# A minibinder against a Lactococcus nucleotidyltransferase domain

The starting design, an 80-residue minibinder, laid its β-sheet against a nucleotidyltransferase domain-containing protein from Lactococcus.

Target: MILTIEEITKKVAPIAKKYNLKEVYLFGSYARGEAREDSDIDLLYVKFDNSMSLTTKYMLLDELEDSLGKKVDLVSLQAFVMNKKVPGTDEILENIEQEREEIYAA

Starting binder: QLPIEIIEKEDGIYVYYVPEDKTYVAVDLNDHEVMVSSPNGFELLFINDVDEFIEEMEERGFDPILLKVLKEVVEILERR

The predicted pose of the binder on its target:
């Protein structure tokens, strides 16, 4: 099954609100329109707070996967910004910026 | 001469460089992610279990001394 961006948005929005996320973006194969039946859903999130507990991140991921019926790669945008000393992060961020779709904003 | 270099240790971010492999490993305790950047690519991993994380890094051929340091950092995460 290949979800549409509209279906992903409808399922993600209430979960993002529940966990008080600031923004969520879709990126990767789904955002590029290249998703296959076995493609994971790549989500990039932004928090209001500086950190999130491990338990909360597990629960967020689990709810997203249950709702979407797909494996989710859940990635923090704030982690990329804080890790700019690692070579390759700028290029990855630029690629994500070019392709990403905003699916939630608080 | 140490086989790893400490690039950063602040604000819950731990960045190491392995000169022999030309590889950066960044552990983010704020979002529970590991970033691995090498000449062969860039990868993100969610930290969900200390043993699973170490086993995966061993399969990637990381230096045993780096793995010991990473294990100590991940154990700090578990106490938080």
């Amino acid at each position: 099954m290949i979800l549409t961006i509209e279906e992903i948005t409808k399922k993600v929005a209430p979960i993002a609100k529940k966990y008080n996320l600031k923004e969520v973006y879709l990126f990767g194969s789904y955002a590029r329109g290249e998703a296959r039946e076995d493609s994971d859903i790549d989500l990039l999130y932004v928090k209001f707070d500086n950190s999130m507990s491990l338990t909360t991140k597990y629960m967020l991921l689990d709810e997203l996967e249950d709702s979407l019926g797909k494996k989710v790669d859940l990635v923090s945008l704030q982690a990329f910004v804080m890790n700019k000393k690692v070579p390759g992060t700028d290029e990855i961020l630029e690629n994500i910026e070019q392709e990403r779709e905003e699916i939630y904003a608080a | 001469q140490l086989p790893i270099e400490i690039i950063e240790k602040e604000d819950g971010i731990y960045v190491y460089y392995v000169p022999e492999d030309k590889t950066y490993v960044a552990v983010d305790l704020n979002d529970h992610e590991v970033m691995v950047s090498s000449p062969n690519g860039f990868e993100l991993l969610f930290i969900n279990d200390v043993d699973e994380f170490i086993e995966e890094m061993e399969e990637r051929g990381f230096d045993p001394i780096l793995l010991k340091v990473l294990k100590e950092v991940v154990e700090i995460l578990e106490r938080r």

The binder's first three strands reached the target's M82, K85 and P87. Its fourth and fifth covered a largely nonpolar stretch including target A79, F80 and I92, while binder D31 and E33 formed salt bridges with target K47 and K57. All structures and binding effects here are model predictions, and experiments might show something different.

## The first three strands and the adjoining loop

Trial 1 made the substitution E8D, shortening a glutamate that packed against target K85 and formed a salt bridge with it. The change was predicted to be harmless. Aspartate kept both interactions, suggesting that either acid could reach the lysine. The starting design remained the running best.

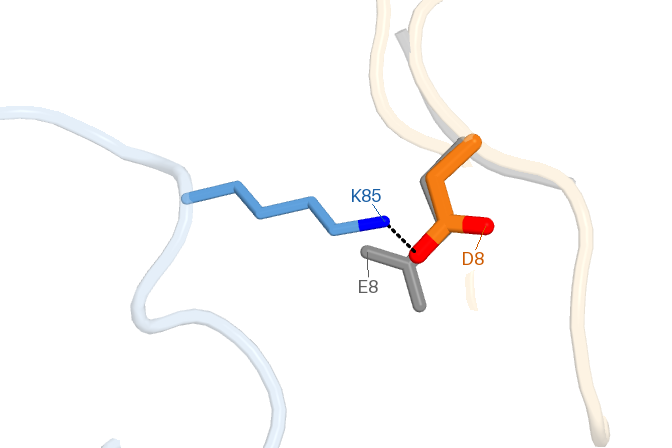
E8D beside target K85, with the old side chain gray, the new one orange and target residues blue. In every panel, a dashed line is a polar contact in that particular model; some don't hold up in repeat predictions, and the text doesn't count them.

Trial 2, N30G, replaced a loop residue that touched target S51 and shared a backbone hydrogen bond with target M52. It came out far behind in the prediction, with no reliable binding arrangement. Glycine may have loosened the loop.

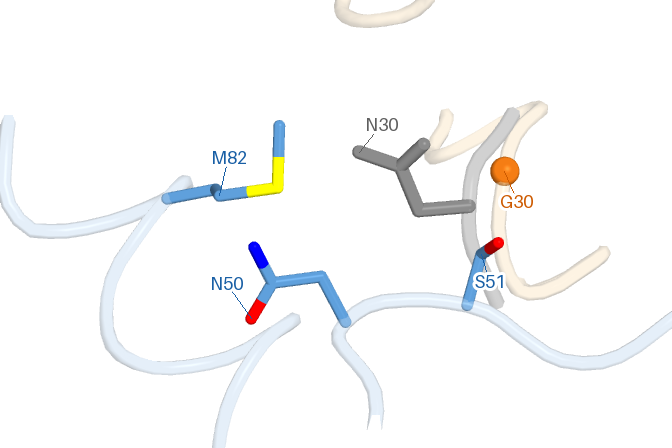
N30G with target N50, S51 and M82.

In trial 3, Y24D changed a third-strand tyrosine resting on target P87. The predicted effect was strongly negative, and the binder's placement became uncertain. Aromatic rings pack well against proline, and a small, charged aspartate probably could not substitute.

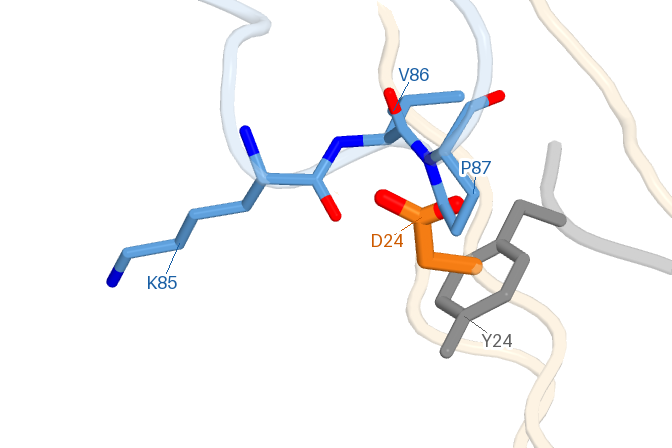
Y24D, laid onto the earlier design's pose, with target K85, V86 and P87.

Trial 4 tested A26Y on the same strand, where alanine only grazed target N83 and V86. This was expected to hurt badly. No dependable complex emerged, perhaps because the space was too tight for a ring.

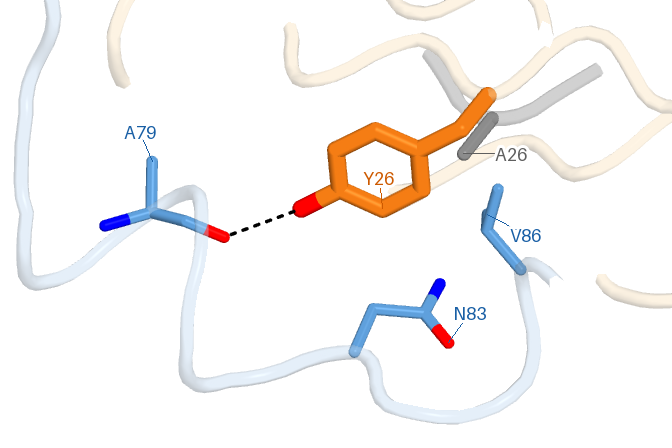
A26Y with target A79, N83 and V86.

## The middle of the sheet and its edges

Trial 5, E8A/M35L, removed the acid paired with target K85 and replaced a fourth-strand methionine lying on target A79, F80 and N83. The pair came out behind in the prediction, without a trustworthy pose. Either the missing charge or leucine's different shape could have been responsible.

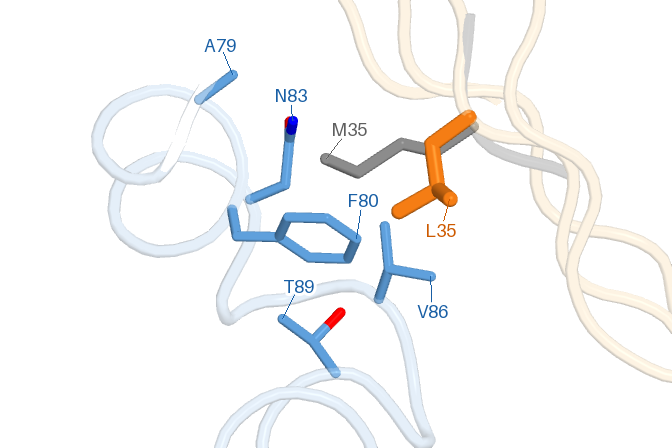
M35L with target A79, F80, N83, V86 and T89.

Trial 6, E33L/M35F, changed that methionine again, along with a glutamate that paired with target K57 and hydrogen-bonded to the backbone of target S76. Together they were predicted to be helpful and became the running best. L33 settled on target A79, while F35 kept the methionine's partners and added target V86. Binder D28 gained a hydrogen bond to target N83, though binder N30 left target S51 and M52. Fuller nonpolar packing plausibly outweighed the lost polar bonds, but neither substitution was tested alone.

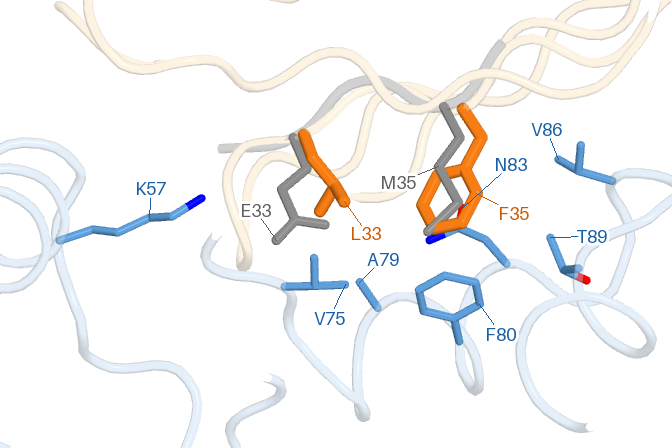
E33L/M35F with target K57, A79, F80, N83 and V86.

Trial 7 introduced N48M in the loop after the fifth strand, where asparagine leaned on target Y58. The predicted effect was strongly negative. The model could not place the binder confidently, leaving no contacts to explain why.

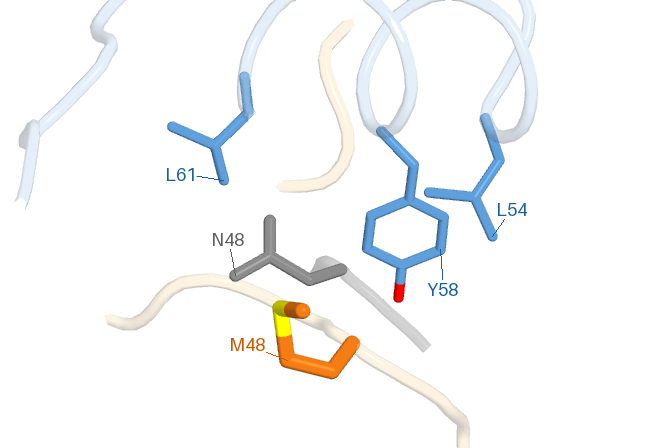
N48M with target L54, Y58 and L61.

Trial 8, Y24W/V50M, enlarged both the ring on target P87 and a helix residue that brushed target L54. It came out far behind in the prediction, with no convincing docked arrangement. Tryptophan may have been too bulky, although the methionine could also have contributed.

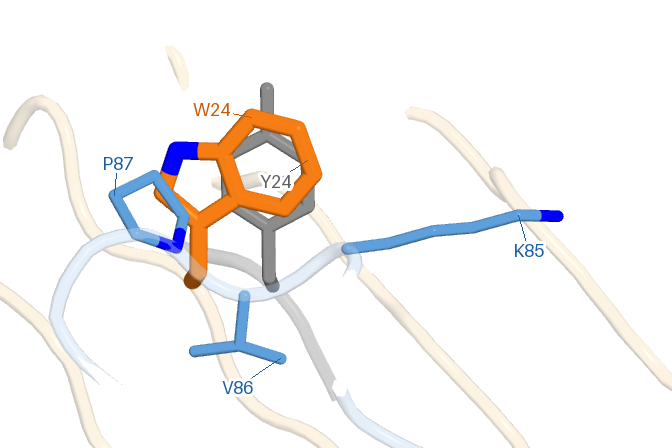
Y24W with target K85, V86 and P87.

## The fifth strand and nearby helix

Trial 9, F42L/F46Q, replaced two phenylalanines, the first on target G88, T89 and I92, the second by then on target D73 and V75. The variant came out ahead in the prediction and became the running best. L42 kept all three partners, and Q46 hydrogen-bonded to target K57 and the backbone of target L74. Glutamine seemed better suited to those polar groups, though the gain belonged to the pair.

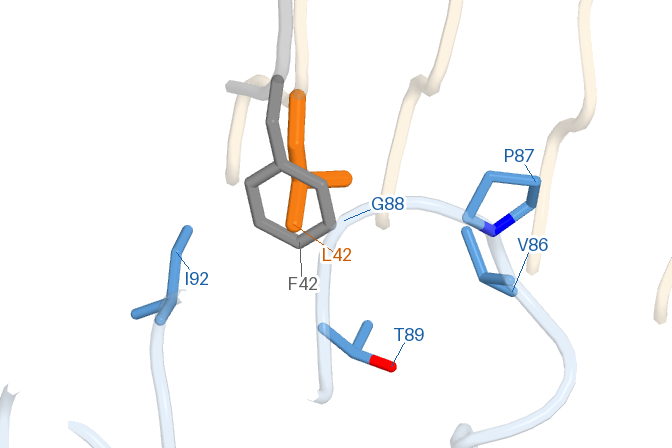
F42L with target G88, T89 and I92.

In trial 10, E8N/L44P neutralized the partner of target K85 and replaced a leucine packed on target F80. The combination was expected to hurt. Both new residues made only marginal contact with those partners. The salt bridge was gone, and proline, lacking a backbone NH, may also have disturbed the strand.

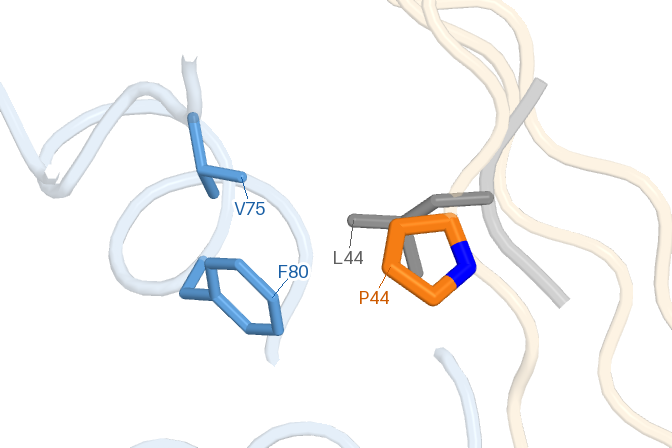
L44P with target V75 and F80.

Trial 11, E8S/N48R, again altered the partner of target K85, plus an asparagine now only skimming target L54, Y58 and L61. The predicted effect was negative. S8 hydrogen-bonded to target K85, and R48 packed on target L61 and formed a salt bridge with target E65. These gains apparently did not offset the losses, which included the original salt bridge and the bond from binder Q46 to target K57.

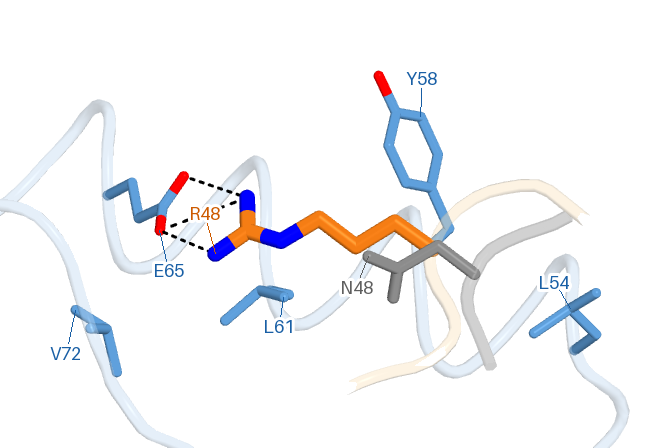
N48R with target L54, Y58, L61 and E65.

Trial 12, L42R/L44I, changed the leucine on target G88, T89 and I92 and the leucine on target F80. It was predicted to be very harmful. I44 still met target F80, but R42 lost target T89, and binder S37 stopped packing on target P87. A charge on this largely nonpolar patch was a plausible cause, though isoleucine's share remained unknown.

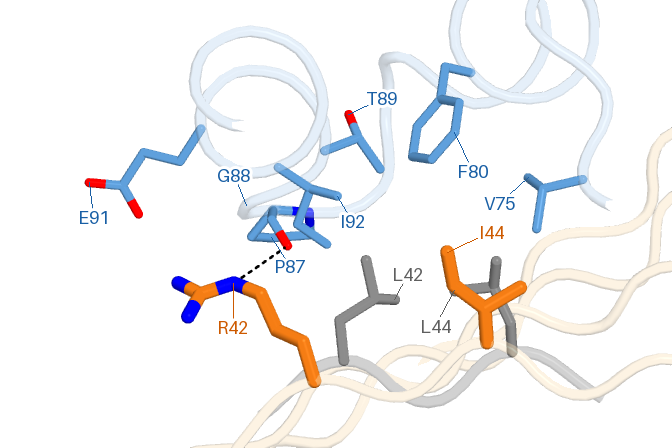
L42R/L44I with target F80, P87, G88, T89 and I92.

Trial 13 tested V50M alone, at the valine just within reach of target L54. It came out behind in the prediction. Methionine found no lasting target contact, while binder H32 gained hydrogen bonds to the backbone of target M52 and L54. The contacts did not readily explain the decline, but it suggested that V50M had contributed in trial 8.

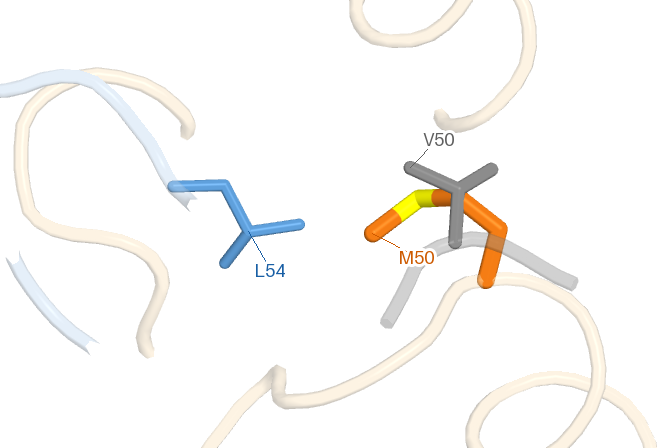
V50M beside target L54.

## Around target M82, N83 and V86

Trial 14, A26R/D49V, replaced the alanine near target N83 and V86 and a loop aspartate that grazed target L54. The pair was expected to hurt greatly, and no reliable pose was found. As with tyrosine, crowding at position 26 was possible, but D49V could not be excluded.

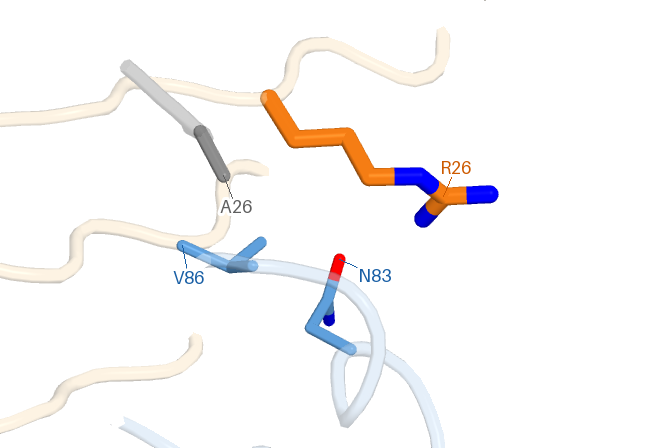
A26R with target N83 and V86.

Trial 15, I13S/N30T, changed an isoleucine on target M82 and the asparagine that now touched target N50 and hydrogen-bonded through its backbone to target K47. The prediction put it behind. S13 scarcely reached target M82, and T30 kept the packing but lost the hydrogen bond. Either loss might have mattered.

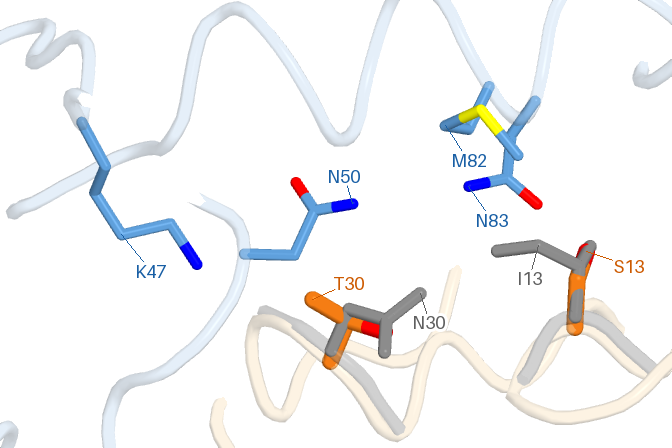
I13S/N30T with target K47, N50, M82 and N83.

Trial 16, V15I, lengthened a second-strand valine that lightly touched target N83 and V86. It was predicted to be helpful and was carried forward. I15 packed on target V86, and binder I7 gained contact with target K85. The extra carbon probably filled a small gap.

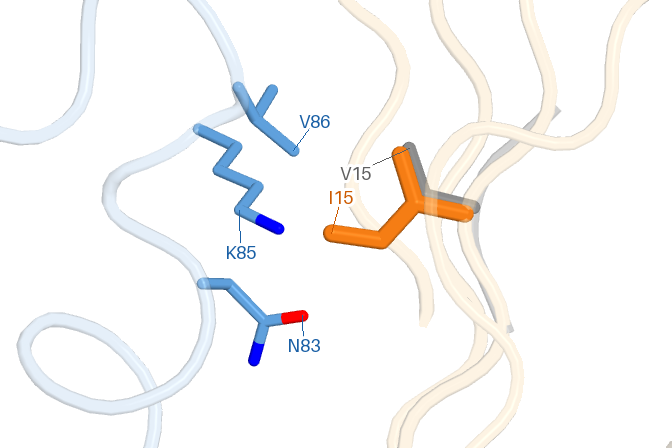
V15I with target N83, K85 and V86.

## The interface as a whole

The best design overall carried V15I/E33L/M35F/F42L/F46Q. It came out far ahead of the start in the prediction, with a confidently modelled interface.

Final binder: QLPIEIIEKEDGIYIYYVPEDKTYVAVDLNDHLVFVSSPNGLELLQINDVDEFIEEMEERGFDPILLKVLKEVVEILERR

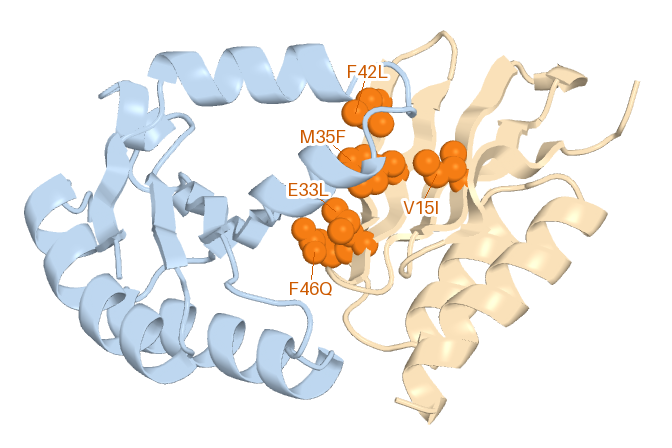
The final complex, with the target pale blue, the binder pale orange and side chains that differ from the start as orange spheres.

The predictions favored a closely fitted nonpolar center: binder L33 and F35 over target A79 and F80, L44 on target F80, L42 on target G88, T89 and I92, and I13 and I15 on target M82 and V86. Tyrosine at binder position 24 suited target P87.

Around that center, they favored polar partners: an acid at binder position 8 for target K85, and glutamine at 46 for target K57 and the backbone of target L74. Binder N30 and D31 held target K47, although D31 was never varied.

They argued against bulk at binder position 26, glycine at 30, aspartate at 24, and methionine at 48 or 50. With less certainty, since these came only in pairs, they also disfavored neutralizing position 8, serine at 13, arginine at 42 and proline at 44.